Scientist: How does a nanobody grip a site made mostly of loops, where exposed backbone needs hydrogen-bond partners and greasy side chains need cover? The target is a LysM domain-containing protein from Gammaproteobacteria.

Target sequence: MQNSNTSQQKISHIVKSGDTLWDIARKYKISTKQLAKWNGMAPGDMLHPGKTLVVWQESGVTSGVTKKLTYTVRNGDSLSLIASKFNVKVSDIGKWNSLNTKRYLQPGQKLKLYVDVTRLNASS

Starting nanobody: QVQLVESGGRLVQTGGSLRLSCAASGDTSRIASMGWFRQAPGKEREFVAAITLYPDRTYYADSVAGRFTISRDNAKNTVALQMNSLKPEDTAIYYCAANVRLGDDYYRYYWGQGTQVTVSS

In silico complex, binder last:
């Protein structure tokens, strides 16, 4: 499995009136067979307008430049220290994890972080 | 090329029944599925029912499930739509459609001319 430049983005596509699997596959530059397979269908099946199809498409890091990380709290961590380490705001960590920012962290607690991966690499 | 000709559309009373038929001709060996769509004035064309070919699997829009039945006669390349318990909301032009394999990964819908179904109160 290639690790370097290959990431896949899940897209939810809502079928429009008159669309075929082929029309949608063309839009995303994938094969009809592949699109059908991802959605439990045969390539010749007819589509119900309003159905949601899953599309997997290769892309680089999105324009959000943001990647979800799971961080495990260590002994001695604080929200302030974690925020500084990952260049995020304390308030954002609280929002992402439904935490009161005044609560104590427990070692082993897992936090969701949405970090700008370009800023992690851009330290001077 | 595939040609589709619908028949059987007419005026019926609420609660009545009607059978539509669609005959396929031409290069029918490449048909992967057949079905019915409908379009009421001022509305978008909507899916009604379809049947895949080999193996035959049927599927229906929620609005017609339990009232409509799609069936196929392989020897005649004919698809029928039996419509029971008709409602005024079923009034539309009904189009037969075929999803035809034109290449290795290339499929397109072919359409009939449509047949009018009108359900009076």
């Amino acid at each position: 499995m290639q690790n370097s430049n290959t990431s896949q983005q899940k897209i939810s596509h809502i079928v429009k009136s008159g669309d075929t699997l082929w029309d949608i596959a063309r839009k995303y530059k994938i094969s009809t067979k592949q699109l059908a397979k991802w959605n439990g269908m045969a390539p010749g099946d007819m589509l119900h307008p309003g159905k949601t199809l899953v599309v997997w498409q290769e892309s680089g890091v999105t324009s959000g430049v943001t990647k979800k990380l799971t961080y495990t709290v260590r002994n001695g961590d604080s929200l302030s220290l974690i925020a500084s380490k990952f260049n995020v705001k304390v308030s954002d960590i609280g929002k992402w994890n439904s935490l009161n920012t005044k609560r104590y962290l427990q070692p082993g607690q897992k936090l969701k972080l949405y970090v700008d991966v370009t800023r992690l690499n851009a330290s001077s | 090329q595939v040609q589709l000709v619908e028949s059987g559309g007419r005026l019926v009373q609420t609660g009545g029944s009607l059978r539509l038929s669609c005959a396929a001709s031409g290069d029918t060996s490449r048909i992967a599925s057949m079905g019915w769509f409908r379009q009421a004035p001022g509305k978008e064309r909507e899916f009604v029912a379809a049947i895949t070919l080999y193996p035959d699997r049927t599927y229906y829009a929620d609005s017609v499930a339990g009232r409509f039945t799609i069936s196929r006669d392989n020897a005649k390349n004919t698809v029928a739509l039996q419509m029971n318990s008709l409602k005024p909301e079923d009034t539309a032009i009904y189009y037969c459609a075929a999803n035809v394999r034109l290449g290795d990964d290339y499929y397109r819908y072919y359409w009939g001319q449509g047949t009018q179904v009108t359900v009076s109160s």

Colleague: The structures and binding effects here are all computed, not measured. Numbering is sequential along each chain, with no antibody scheme. Substitutions are always in the binder, and the template is the best design so far.

Scientist: Take p.Thr52Leu + p.Tyr109Lys. Thr52 in CDR2 grazes target Asp45; Tyr109 in CDR3 rests on target Thr20 and Met46 and hydrogen-bonds to Leu47's backbone.

Colleague: This scores above the start and becomes the template. Leu52 meets target Ala42 and Asp45; Lys109 meets Gly18 and Thr20 and bonds to Asp19's backbone. Binder Phe37 gains Met46 and Pro49, Tyr59 shifts from Met46 to Asp45, and Arg45 loses its bond to Ser17. Extra packing may help, but neither substitution earns separate credit.

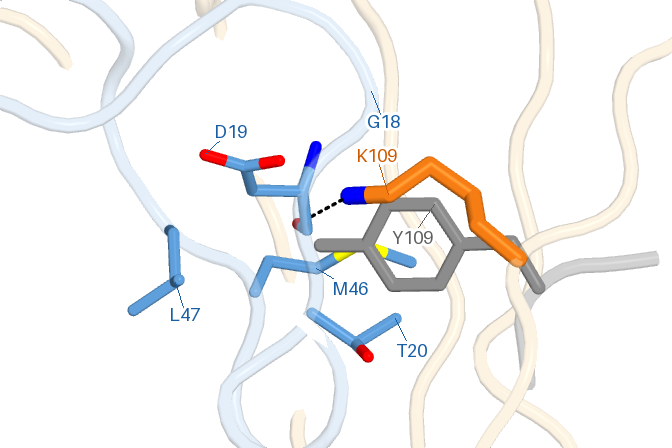
The p.Tyr109Lys site beside target Gly18, Asp19 and Thr20, with the old side chain gray, the new orange and target residues blue. These views use one predicted model apiece and draw its polar contacts as dashes; a bond that most other predictions lack is treated as absent in the text.

Scientist: And p.Asp105Leu? In CDR3, Asp105 touches target Ser31 and hydrogen-bonds with Thr32 and Lys33's backbone.

Colleague: Computed binding goes down sharply, with no reliable placement. Leucine's side chain cannot hydrogen-bond, which probably matters against this polar helical patch.

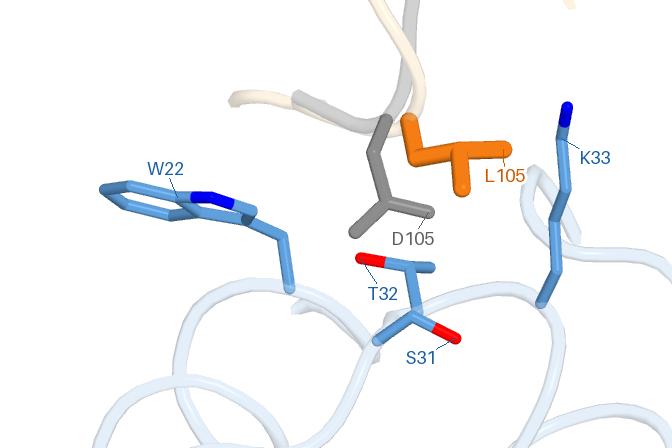
The p.Asp105Leu variant overlaid on the template, near target Ser31, Thr32 and Lys33.

Scientist: What about p.Ser33Pro in CDR1? Serine bonds to target Gly44's backbone and touches Met46.

Colleague: It scores far below the template, and its position is uncertain. Proline removes the hydroxyl and constrains the loop; either could cost that bond.

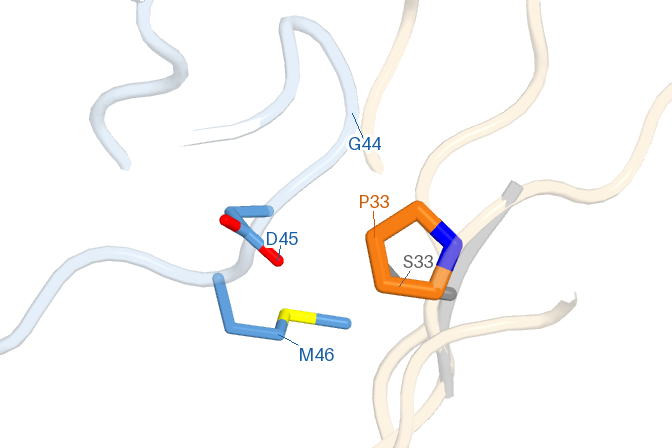
The p.Ser33Pro variant overlaid on the template, near target Gly44 and Met46.

Scientist: Consider p.Ala32Tyr + p.Asp104Glu. Ala32 in CDR1 brushes target Gly44, and Asp104 in CDR3 brushes Lys33.

Colleague: The pair is predicted to bind much more weakly, without a dependable arrangement. Tyrosine might crowd the target loop, but glutamate could also be responsible.

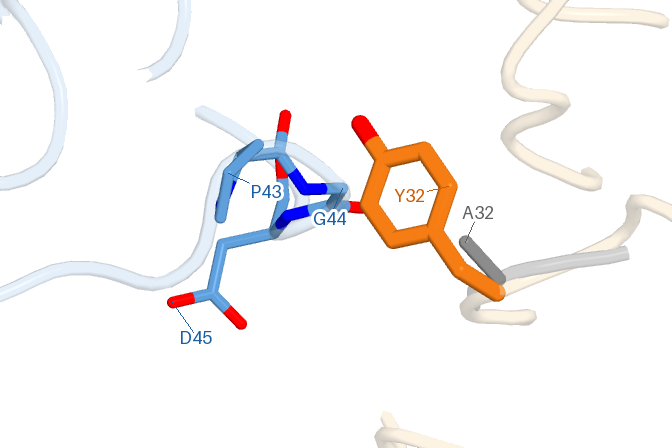
The p.Ala32Tyr site overlaid on the template, near target Pro43, Gly44 and Asp45.

Scientist: How does p.Asn99Thr fare? Asn99 in CDR3 bonds to the backbone of target Gly44 and Asp45 and lies against Met46.

Colleague: Computed binding goes down steeply. Thr99 merely touches Gly44. Its shorter, branched side chain apparently cannot reproduce the amide's hydrogen bonds.

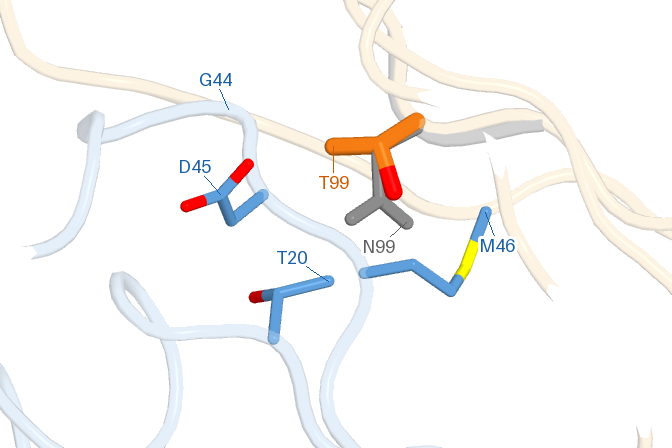
The p.Asn99Thr site beside target Gly44, Asp45 and Met46.

Scientist: What of p.Gly35Ser + p.Lys109Arg? Gly35 in CDR1 skims target Met46, while Lys109 contacts Gly18, Asp19 and Thr20.

Colleague: That scores well below the template, with no trustworthy complex. Serine could crowd the methionine, or arginine could fit poorly despite keeping the charge.

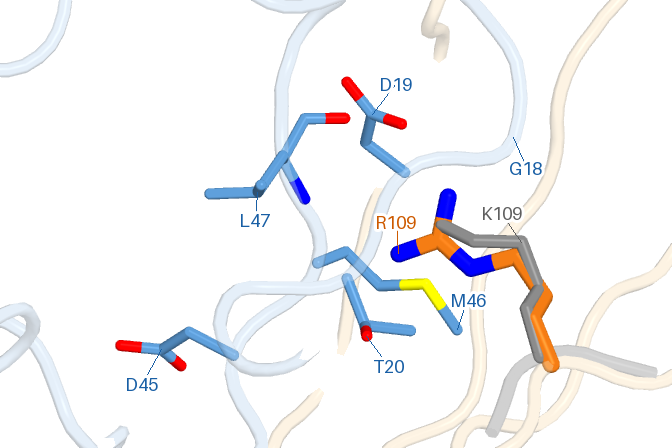
The p.Lys109Arg site overlaid on the template, near target Gly18, Asp19 and Thr20.

Scientist: And p.Ala97Leu, where CDR3's alanine sits against target Met46?

Colleague: It is predicted to bind far more weakly, and placement is doubtful. Leucine suits methionine chemically, but probably takes up the space it needs.

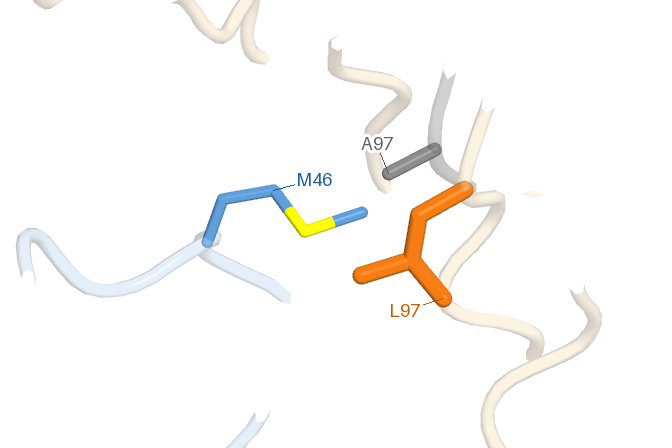
The p.Ala97Leu site beside target Met46.

Scientist: Take p.Arg57Ser + p.Asp105Glu. Arg57 in CDR2 forms a salt bridge with target Asp45, and Asp105 bonds to Thr32 and Lys33.

Colleague: Computed binding goes down heavily, leaving no convincing arrangement. Serine cannot make the salt bridge and glutamate may overreach, but their effects are inseparable here.

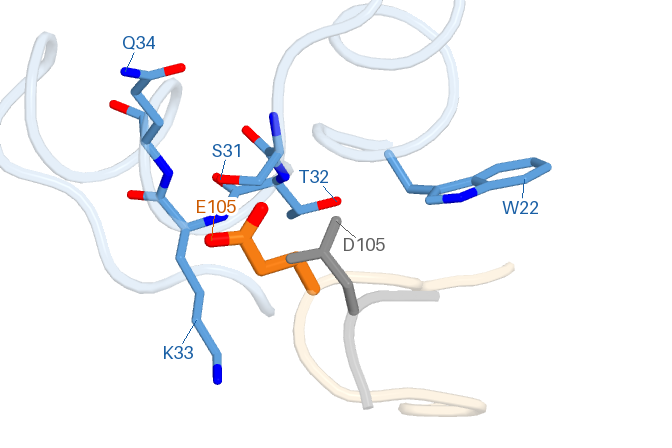
The p.Asp105Glu site overlaid on the template, near target Ser31, Thr32 and Lys33.

Scientist: What does p.Asn99Arg do in place of the amide bonding to target Gly44 and Asp45?

Colleague: It scores far below the template, with no settled position. Arginine can donate hydrogen bonds, but is probably too long for these.

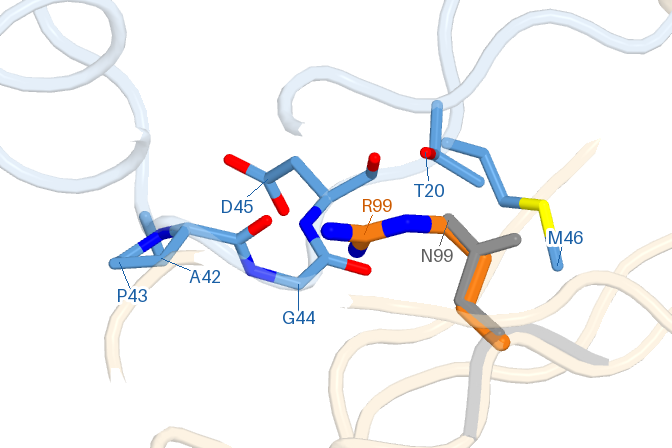
The p.Asn99Arg variant overlaid on the template, near target Gly44, Asp45 and Met46.

Scientist: And p.Ala50Thr? This CDR2 alanine also contacts target Met46.

Colleague: The design is predicted to bind much more weakly, and its fit is uncertain. Even a small branched side chain may crowd the methionine.

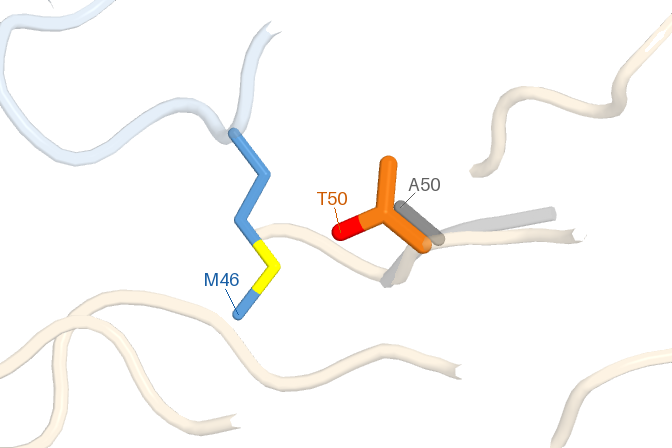
The p.Ala50Thr site beside target Met46.

Scientist: How about p.Asn99Tyr, putting a ring where the amide meets target Gly44, Asp45 and Met46?

Colleague: Computed binding goes down greatly, with no credible placement. The ring likely holds its hydroxyl too far out to replace asparagine's bonds.

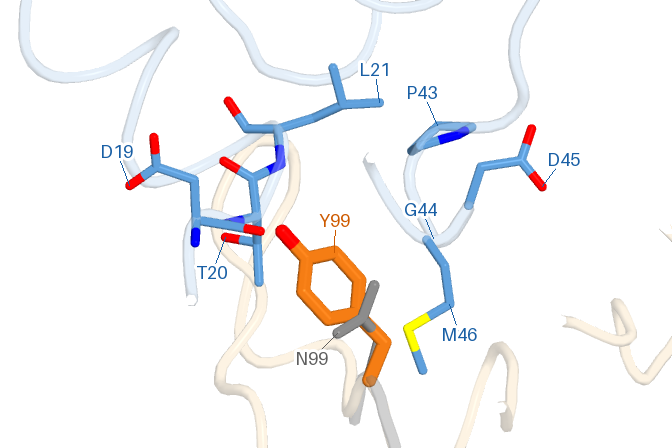
The p.Asn99Tyr variant overlaid on the template, near target Gly44, Asp45 and Met46.

Scientist: What about p.Tyr106Arg in CDR3, where tyrosine leans on target Trp22?

Colleague: It scores above the template and replaces it. Arg106 still meets Trp22, while binder Lys109 loses Thr20. A cation–π interaction is plausible, though the contacts alone don't explain the gain.

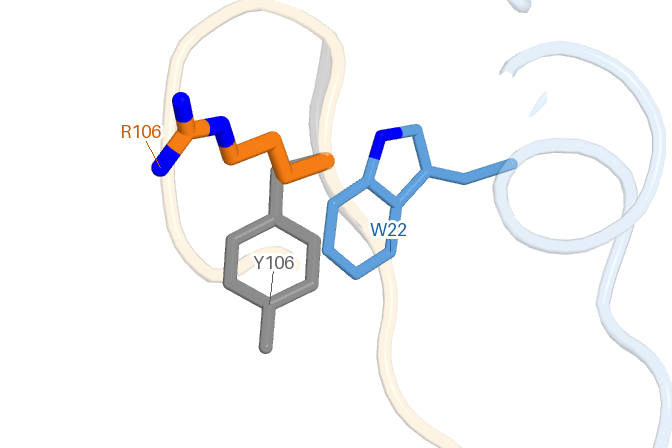
The p.Tyr106Arg site beside target Trp22.

Scientist: Consider p.Ala32Gln + p.Asn99Met. Alanine grazes target Gly44, and asparagine bonds to that loop's backbone.

Colleague: This is predicted to bind far more weakly, without a reliable structure. Losing the amide fits the other results at binder position 99, although glutamine may contribute.

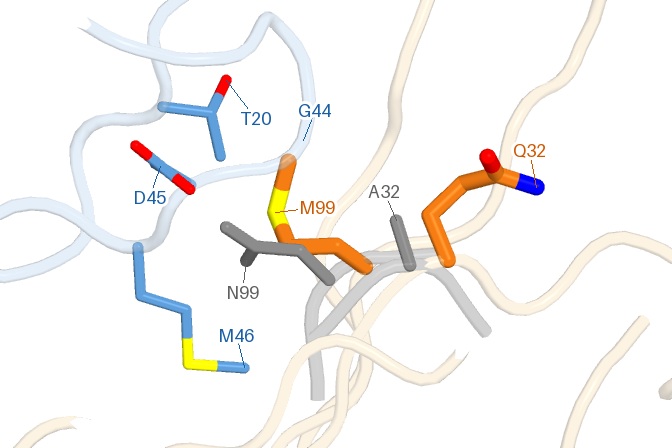
The p.Ala32Gln + p.Asn99Met design beside target Gly44, Asp45 and Met46.

Scientist: And p.Ser33Gly, at the serine contacting target Gly44 and Met46?

Colleague: It scores well below the template, with placement unresolved. Glycine and proline differ greatly in flexibility, so the missing hydroxyl is their likeliest shared problem.

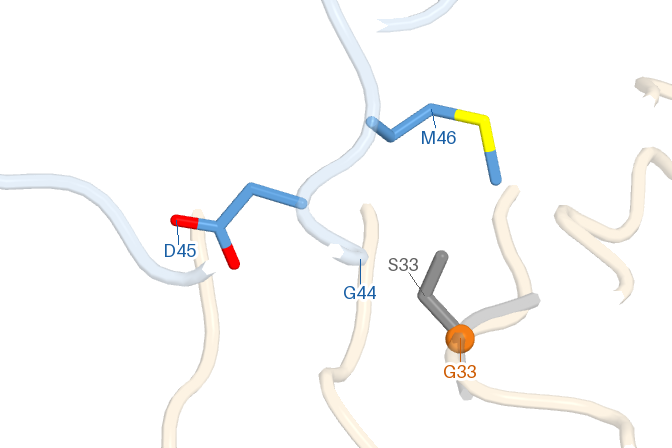
The p.Ser33Gly site beside target Gly44 and Met46.

Scientist: Take p.Gly35Asp + p.Arg106Tyr. Glycine just reaches target Met46, and arginine lies on Trp22.

Colleague: Computed binding goes down sharply, with no dependable complex. Earlier templates accommodate Tyr106, so a charge beside the methionine is the stronger suspect, though it isn't tested alone.

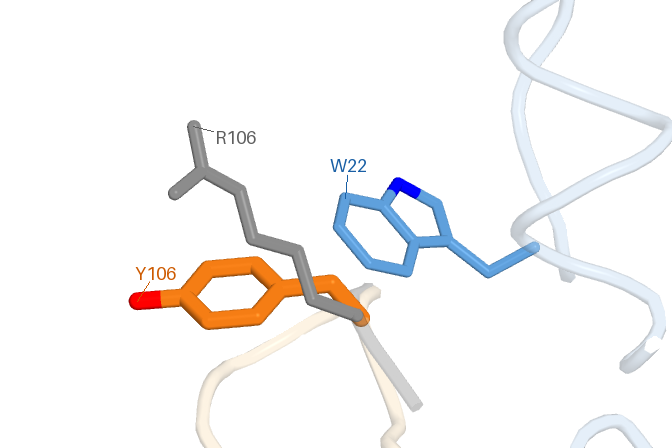
The p.Arg106Tyr site overlaid on the template, near target Trp22.

Scientist: What happens with p.Tyr59Asp? This CDR2 tyrosine rests against target Asp45.

Colleague: It is predicted to bind much more tightly and becomes the template. Asp59 hydrogen-bonds to target His48; binder Leu52 gains Gly44, while Lys109 loses its bond to Asp19. Pairing a carboxylate with histidine probably offers more than the ring's packing.

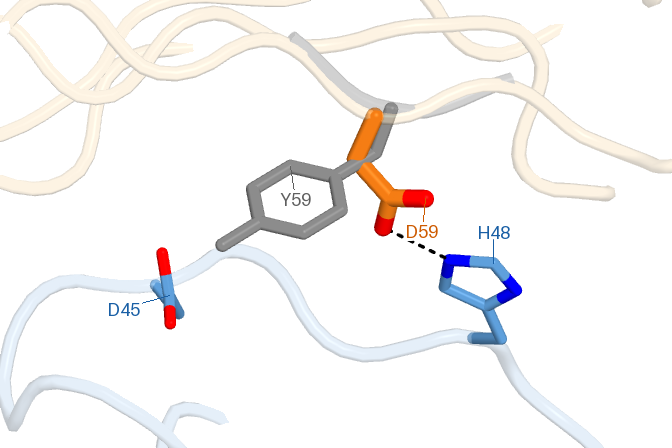
The p.Tyr59Asp site beside target Asp45 and His48.

Scientist: Which design is best overall?

Colleague: That one, carrying p.Thr52Leu + p.Tyr59Asp + p.Tyr106Arg + p.Tyr109Lys. It scores far above the start, with a confidently predicted interface.

Final nanobody: QVQLVESGGRLVQTGGSLRLSCAASGDTSRIASMGWFRQAPGKEREFVAAILLYPDRTDYADSVAGRFTISRDNAKNTVALQMNSLKPEDTAIYYCAANVRLGDDRYRKYWGQGTQVTVSS

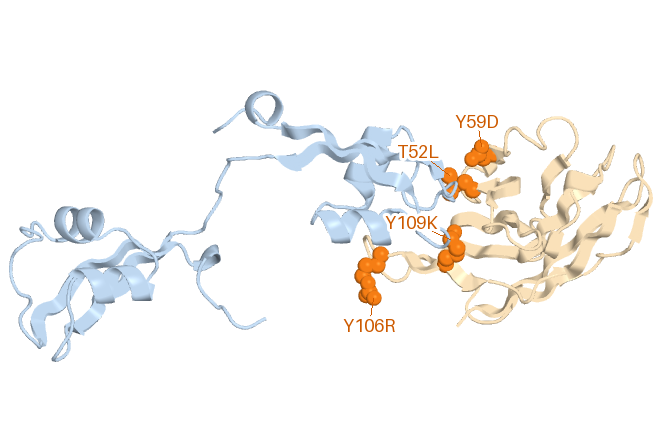
The final complex, with target pale blue, binder pale orange and side chains differing from the start as orange spheres.

Scientist: So what does this target want?

Colleague: The predictions favor short polar side chains facing its backbone: binder Ser33 and Asn99 at target Gly44 and Asp45, and binder Asp105 at target Thr32 and Lys33. Target Met46 appears to need room, with binder Ala50, Ala97 and probably Gly35 kept small, and framework Phe37 and Phe47 providing cover.

They also favor binder Asp59 facing target His48 and binder Arg106 on target Trp22. The binder's Arg57 salt bridge, Leu52 and Lys109 are worth retaining, though none is tested alone, as is Tyr107, which packs against the target but is never varied. Avoid adding bulk around target Met46, or changing the reach or bonding groups of side chains that meet the target's backbone.